# Shaping a minibinder for a Nocardia SCP2 domain protein

The target is an SCP2 sterol-binding domain-containing protein from Nocardia.

Target sequence: MLAKRLRQFERAGLIDKVGSEYLLTAAGRESEPILFGLGEWGARWTFGEPQPEELDAGLLVWWMHSRLDTSTFPGKRHVLCVRFTDDFRCYWIVVESGVPSVCDADPGYPVDVTISSDVESLYQVWLGRIPLSHAMRTGRVEFTGPTALTRRMPSVLQLSPVAGYADPVVRAS

Starting minibinder: RFRRYRDFFRSLESGDISLDEIVEYLSRLFPNSELTDYLKVRVAVYIENNKGNPKRPSDILEIGVHALSGLSRIEERLD

Folding the sequences together gives this model.
Amino acid sequence: MLAKRLRQFERAGLIDKVGSEYLLTAAGRESEPILFGLGEWGARWTFGEPQPEELDAGLLVWWMHSRLDTSTFPGKRHVLCVRFTDDFRCYWIVVESGVPSVCDADPGYPVDVTISSDVESLYQVWLGRIPLSHAMRTGRVEFTGPTALTRRMPSVLQLSPVAGYADPVVRAS
Amino acid sequence: RFRRYRDFFRSLESGDISLDEIVEYLSRLFPNSELTDYLKVRVAVYIENNKGNPKRPSDILEIGVHALSGLSRIEERLD
């Protein structure tokens, strides 16, 4: 029960209740690097093969869409289709005026670029475990569409925040 | 439109999401256990405390998912 856990953490000095909100204490905030380290560790060391739930195709597309670099998209609308060859699902990322959104049903717009991959290969690219260029050379990830757009895809796709200590994707203005 | 992912993640992006909703989402992905329950709450509180921060709520959520995944796999192997 969430209420019981919150009381336990409050008694332990990890959170404070201020009005109707919960805030991390200084002790709680000091655990932030530990949480980030656990995230990087968990992404890096799977102790075997990833479980199917950890390779949810929709969740992966959700992560990817949130970090797309859409600054190079000049038109009003661009549509990326992510086609997974191993579970036969398609997801669409519709970028309108630079704002991406995900659809799991055909939105009815022409597709500019199709990204074809099995879920594991694309997930490993996302986590920085294998370079995108390697996945492209070996046919594990393919881009189909007009050359002007497919050539941009390596710069459009970003990596997970756990892919390394490179600067966060949070851009300077 | 894909309602399950769209509704939750749009609420996360807008900041119109409660601590309860974040913990419930994580609990559907990772069954309750003493090892992981603390982390679910920590991730949720951290998201709540960082809605106006330069770090994005979806980045924090993903970090939490990977942390929970790593710990859940260790717990599973010990059983």

All structures and outcomes here are computed predictions, untested by experiment.

## Contacts with target F47, E32 and W62

Trial 1 changes the binder's P to Y at position 54, in a loop, and R to M at position 77, in helix 4. P54 has no stable target contact, while R77 hydrogen-bonds to the backbone of target F47. The pair is likely a setback, so the starting design remains the running best. Neither new residue holds a contact, and losing the arginine's hydrogen bond may be the cost.

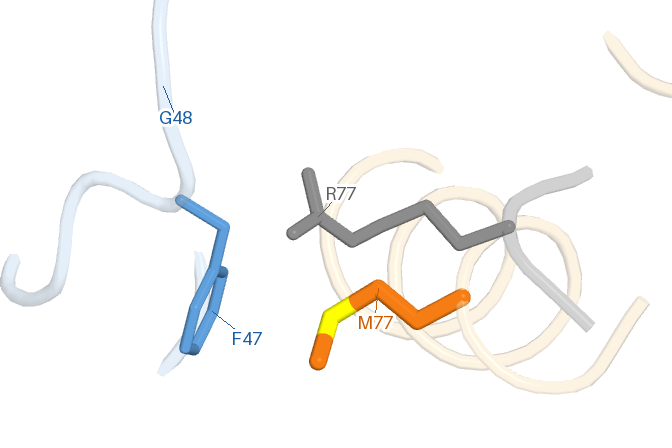
R to M at position 77 near target F47 and G48, with the old side chain gray, the new one orange and target residues blue. In every panel, a dashed line is a polar contact in that particular model; a bond that most other predictions lack is treated as absent in the text.

Trial 2 substitutes Y to I at position 46, in helix 3, and S to N at position 58, in helix 4. Y46 lies against target L24 and hydrogen-bonds to E32; S58 only grazes target W63 and S66. The binder bearing both is predicted to hold the target better and becomes the running best. I46 still touches target E32, while N58 meets target S66 and hydrogen-bonds to W62. Asparagine's longer reach may outweigh the lost tyrosine bond, though neither substitution is tested alone.

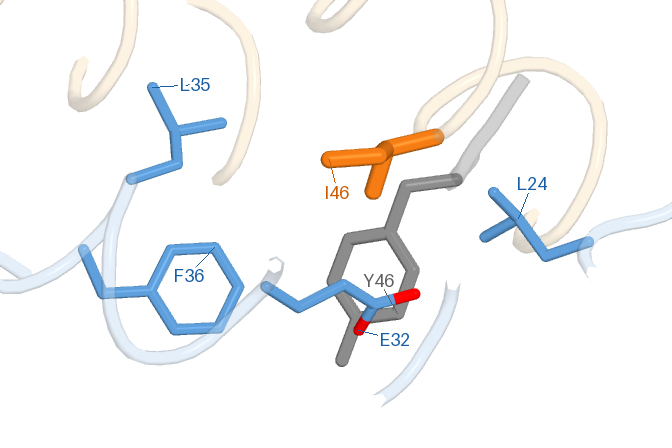
Y to I at position 46, with target L24, E32, L35 and F36.

Trial 3 alters the binder's N-terminal end: R to K at position 1, R to E at position 3 and F to Q at position 9. R1 makes a backbone hydrogen bond with target D56, R3 forms a salt bridge with target D104, and F9 rests on target L59 and W62. In silico, affinity falls far below the running best, which stays. K1 only brushes target D56, and Q9 hydrogen-bonds to target W62 but leaves L59. E3 puts a negative charge beside target D104, and repulsion plausibly contributes.

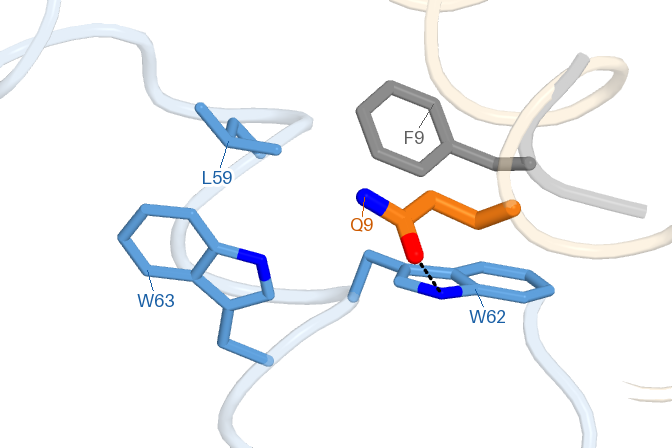
F to Q at position 9, with target L59, W62 and W63.

## Helices 3 and 4 against the target

Trial 4 makes one substitution in helix 4, I to A at position 63. The isoleucine contacts target L35, F36, P161 and V162. The prediction is that alanine strengthens binding, and it joins the running best. A63 touches only target F36, but binder I46 now reaches target L35, and binder R56 gains target F36 and a salt bridge with E32. A smaller side chain probably lets the neighbouring residues settle against the target.

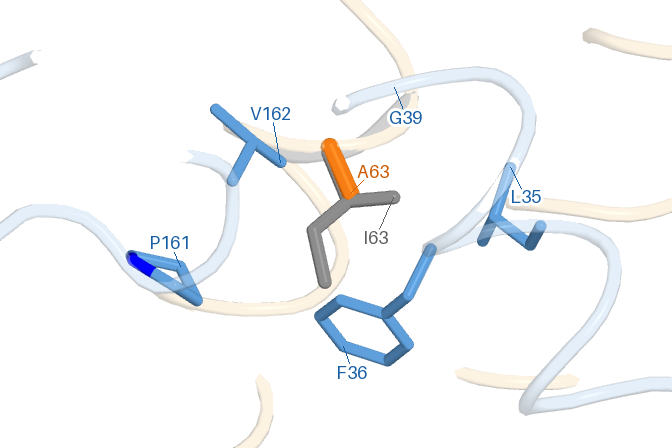
I to A at position 63, with target L35, F36, G39, P161 and V162.

Trial 5 tries R to K at position 73, late in helix 4, where arginine hydrogen-bonds to the backbone of target T46 and E49. This is likely a wash, and R73 stays. Lysine gives up those bonds and lies against target F47 and Q51, suggesting that this loop accepts either long, positive side chain.

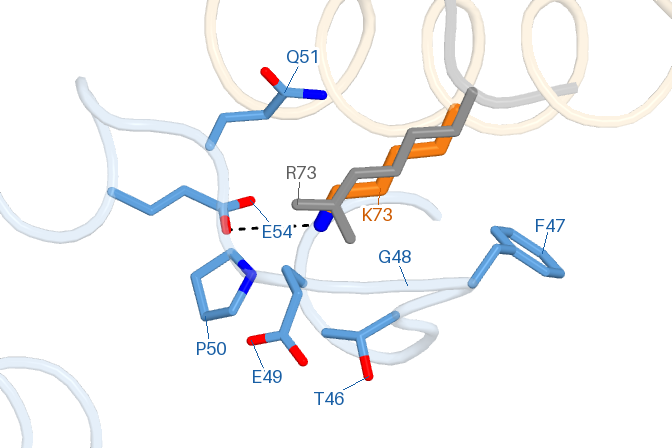
R to K at position 73, with the target stretch from T46 to Q51 and E54.

Trial 6 changes E to K at position 34 and V to L at position 41, both in helix 3. E34 forms a salt bridge with target R5, and V41 nestles among target L2, R5, L6 and F9. The modelled binder grips the target less well than the running best, so neither is kept. K34 has no stable contact, and L41 loses target L2. Either the charge reversal or leucine's different shape could be responsible.

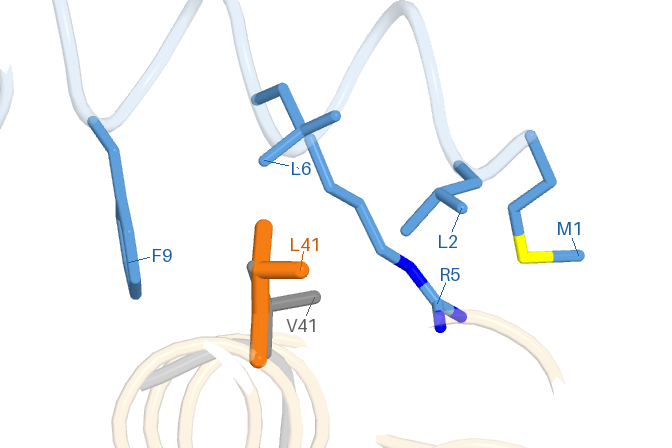
V to L at position 41, with target M1, L2, R5, L6 and F9.

Trial 7 combines F to I at position 2 and R to Y at position 3, in helix 1, with A to M at position 63. F2 contacts target G58, W62 and V102, R3 pairs with target D104, and A63 touches target F36. Computed affinity drops sharply, and the running best stands. I2 and Y3 lose hold of the target. M63 adds target G39, P161 and V162, but binder D59 leaves target F36. Both a loosened helix 1 and renewed crowding at 63 are plausible causes.

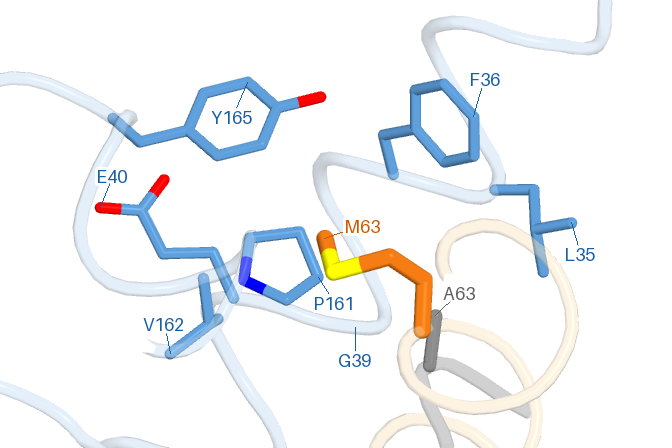
A to M at position 63, with nearby target residues including F36, G39, P161 and V162.

Trial 8 makes L to H at position 29, in helix 2, and A to Y at position 63. L29 has no stable target contact, and A63 sits against target F36. The pair is expected to weaken binding greatly and is dropped. H29 merely skims target E53 and D56. Y63 spreads onto target G39, E40, P161 and V162, while binder D59 leaves target F36 and binder N58 leaves target S66. Although tyrosine is not isolated, this again suggests that bulk at 63 displaces its neighbours.

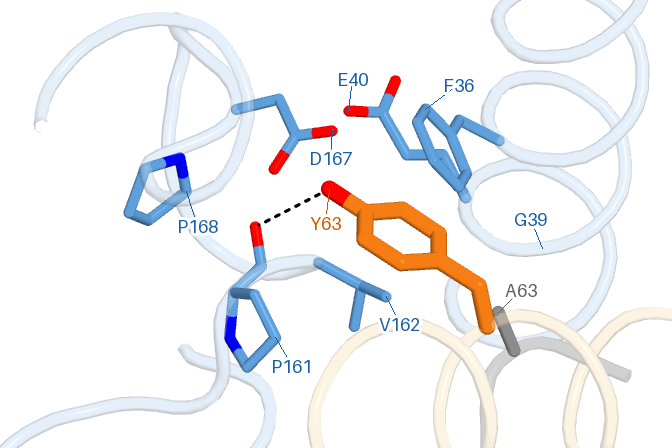
A to Y at position 63, with nearby target residues including F36, G39, E40, P161 and V162.

Trial 9 pairs L to M at position 29 with R to K at position 73. L29 makes no lasting contact, while R73 bonds to the backbone of target T46 and E49. The combination is likely neutral, leaving the running best unchanged. M29 hardly reaches target E53, and K73 touches target F47 and forms a salt bridge with E54, perhaps offsetting the lost hydrogen bonds.

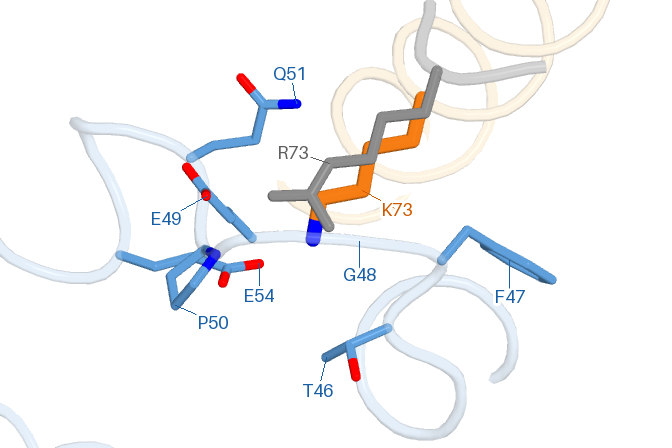
R to K at position 73, with target residues including T46, F47, E49 and E54.

Trial 10 makes only V to A at position 41, where valine meets target L2, R5, L6 and F9. The binder bearing it is predicted to bind far worse than the running best, so valine stays. A41 keeps target R5 and F9 but loses L2 and L6, probably leaving a hydrophobic hollow underfilled. Leucine also lost target L2, which suggests that valine's compact, branched shape suits this site.

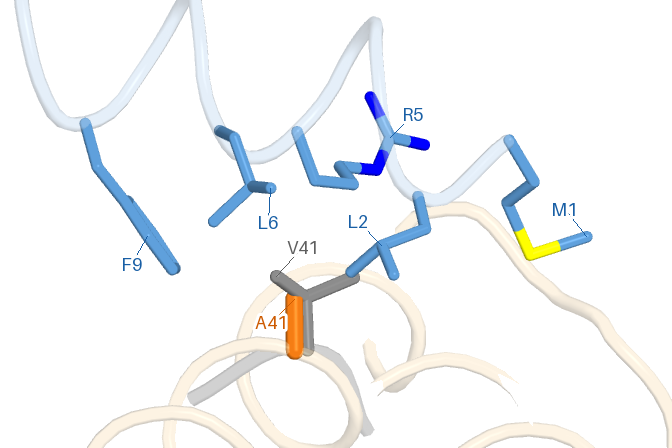
V to A at position 41, with target M1, L2, R5, L6 and F9.

## Around the target's tryptophans and the neighbouring surface

Trial 11 introduces R to H at position 3 and, in helix 4, E to M at position 62 and L to W at position 71. R3 pairs with target D104, E62 hydrogen-bonds to target W126 and S160, and L71 rests on target W41. In silico, affinity declines steeply, and the running best is retained. H3 trades the salt bridge for a hydrogen bond, and W71 scarcely meets target W41. M62 touches target W63, W126 and P161 but cannot replace glutamate's hydrogen bonds. Any of these losses may contribute.

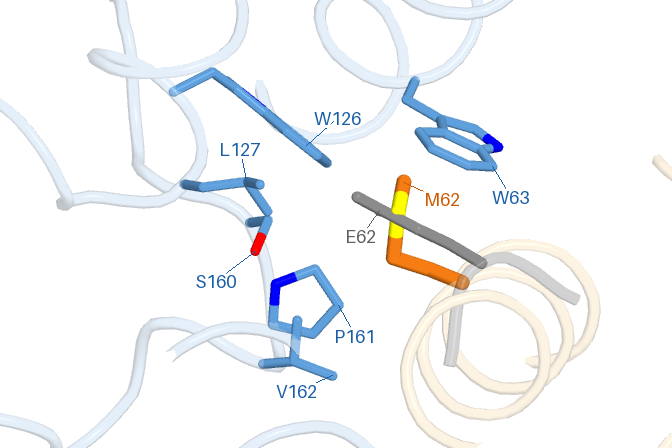
E to M at position 62, with target residues including W63, W126, S160 and P161.

Trial 12 changes V to F at position 23 in helix 2, R to L at position 42 in helix 3, and H to Y at position 66 in helix 4. V23 grazes target M1 and L2, R42 touches target F9 and hydrogen-bonds to S31, and H66 contacts target G39, A43, L127 and V162. Together they are expected to strengthen binding, and all enter the running best. F23 now sits firmly on target M1 and L2, L42 lies against target F9 and S31, and Y66 keeps histidine's partners. Better coverage of these mostly nonpolar surfaces is a reasonable explanation, though no single substitution can claim it.

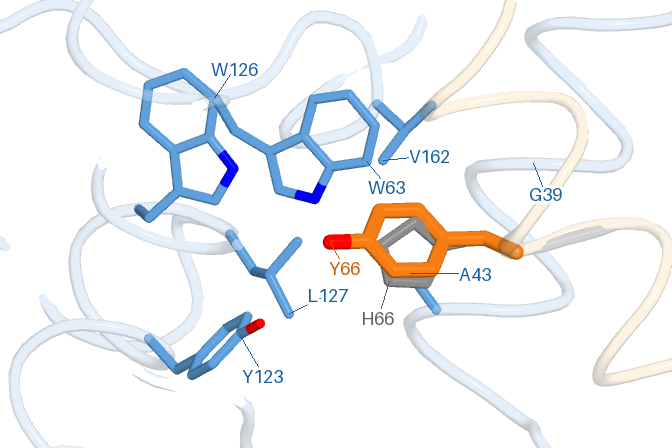
H to Y at position 66, with target residues including G39, A43, L127 and V162.

Trial 13 tests F to L at position 9, whose ring contacts target L59, W62 and W63. This likely makes little difference, and F9 is kept. L9 retains only target W62, but binder R1, F2 and R10 gain contacts with target D56, D104 and W62, respectively, which may compensate. The ring seems dispensable, at least when its replacement is hydrophobic.

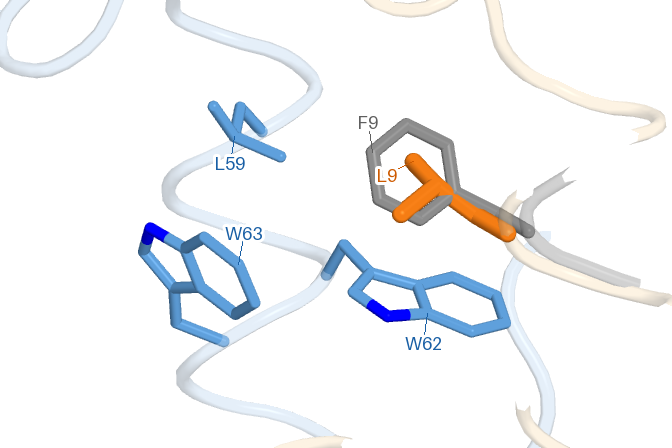
F to L at position 9, with target L59, W62 and W63.

Trial 14 makes E to Q at position 34, I to D at position 46 and, in helix 4, A to I at position 67. E34 now only brushes target R5, I46 touches target E32, and A67 touches target L38. The resulting binder is predicted to hold far more weakly than the running best and is set aside. Q34 has no stable contact, and D46 meets target L24 but brings like charge close to E32. I67 adds target L35 and G39, while binder V43 loses target L35. Repulsion, crowding or both could explain the decline.

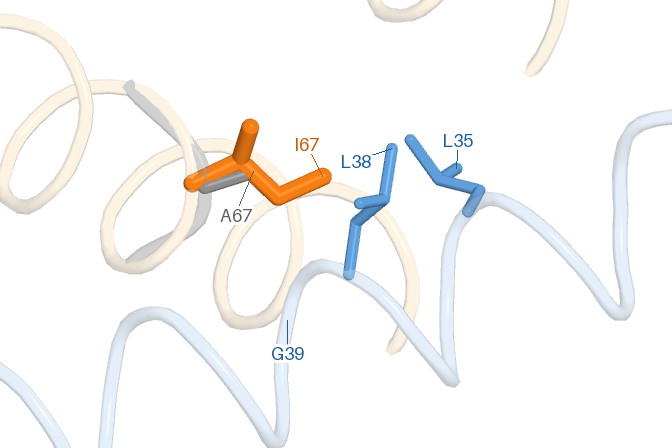
A to I at position 67, with target L35, L38 and G39.

Trial 15 returns to R to K at position 73. Here arginine contacts target T46, bonds to the F47 backbone and pairs with E54. Computed affinity is on par with the running best, so arginine remains. K73 keeps target T46 and bonds to the E49 backbone instead, again suggesting that the two side chains are interchangeable here.

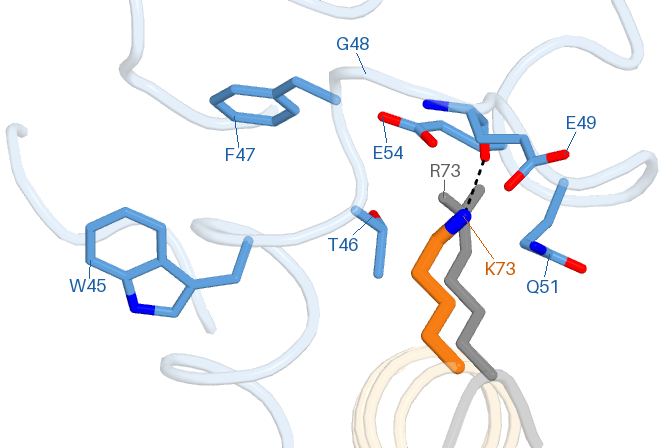
R to K at position 73, with target residues including T46, F47, E49 and E54.

## The interface as a whole

The best design is the one from trial 12, carrying F23, L42, I46, N58, A63 and Y66. It is predicted to bind far better than the starting design, with a confidently modelled interface.

Final sequence: RFRRYRDFFRSLESGDISLDEIFEYLSRLFPNSELTDYLKVLVAVIIENNKGNPKRPNDILEAGVYALSGLSRIEERLD

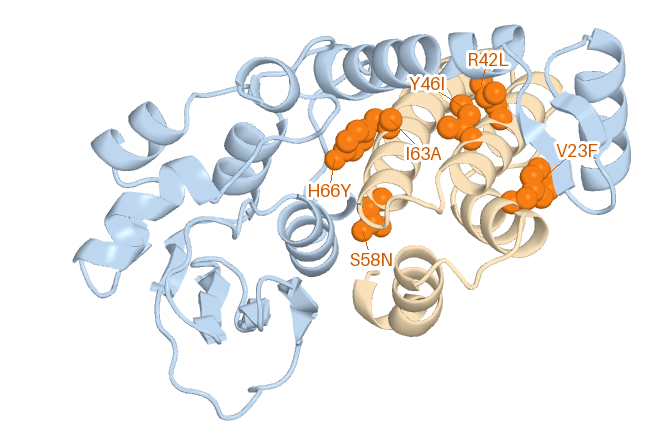
The final complex, with the target pale blue, the binder pale orange and side chains that differ from the start as orange spheres.

The predictions favor a close fit over sheer bulk. The clearest preferences, each tested alone, are valine at binder position 41, against the target's first helix, and a small alanine at 63, against target F36. As groups, they favor F23, L42 and Y66 on mostly nonpolar surfaces, and I46 beside target E32 with N58 bonding to target W62.

Evidence from combined substitutions also supports keeping binder F2 against target W62, R3 paired with target D104, and E62 bonded to target W126 and S160. Binder position 9 accepts phenylalanine or leucine, and 73 accepts arginine or lysine. The predictions argue against shrinking position 41 and, less directly, against enlarging 63 or 67, or placing acidic side chains at 3 and 46, where they face the target's own negative charges.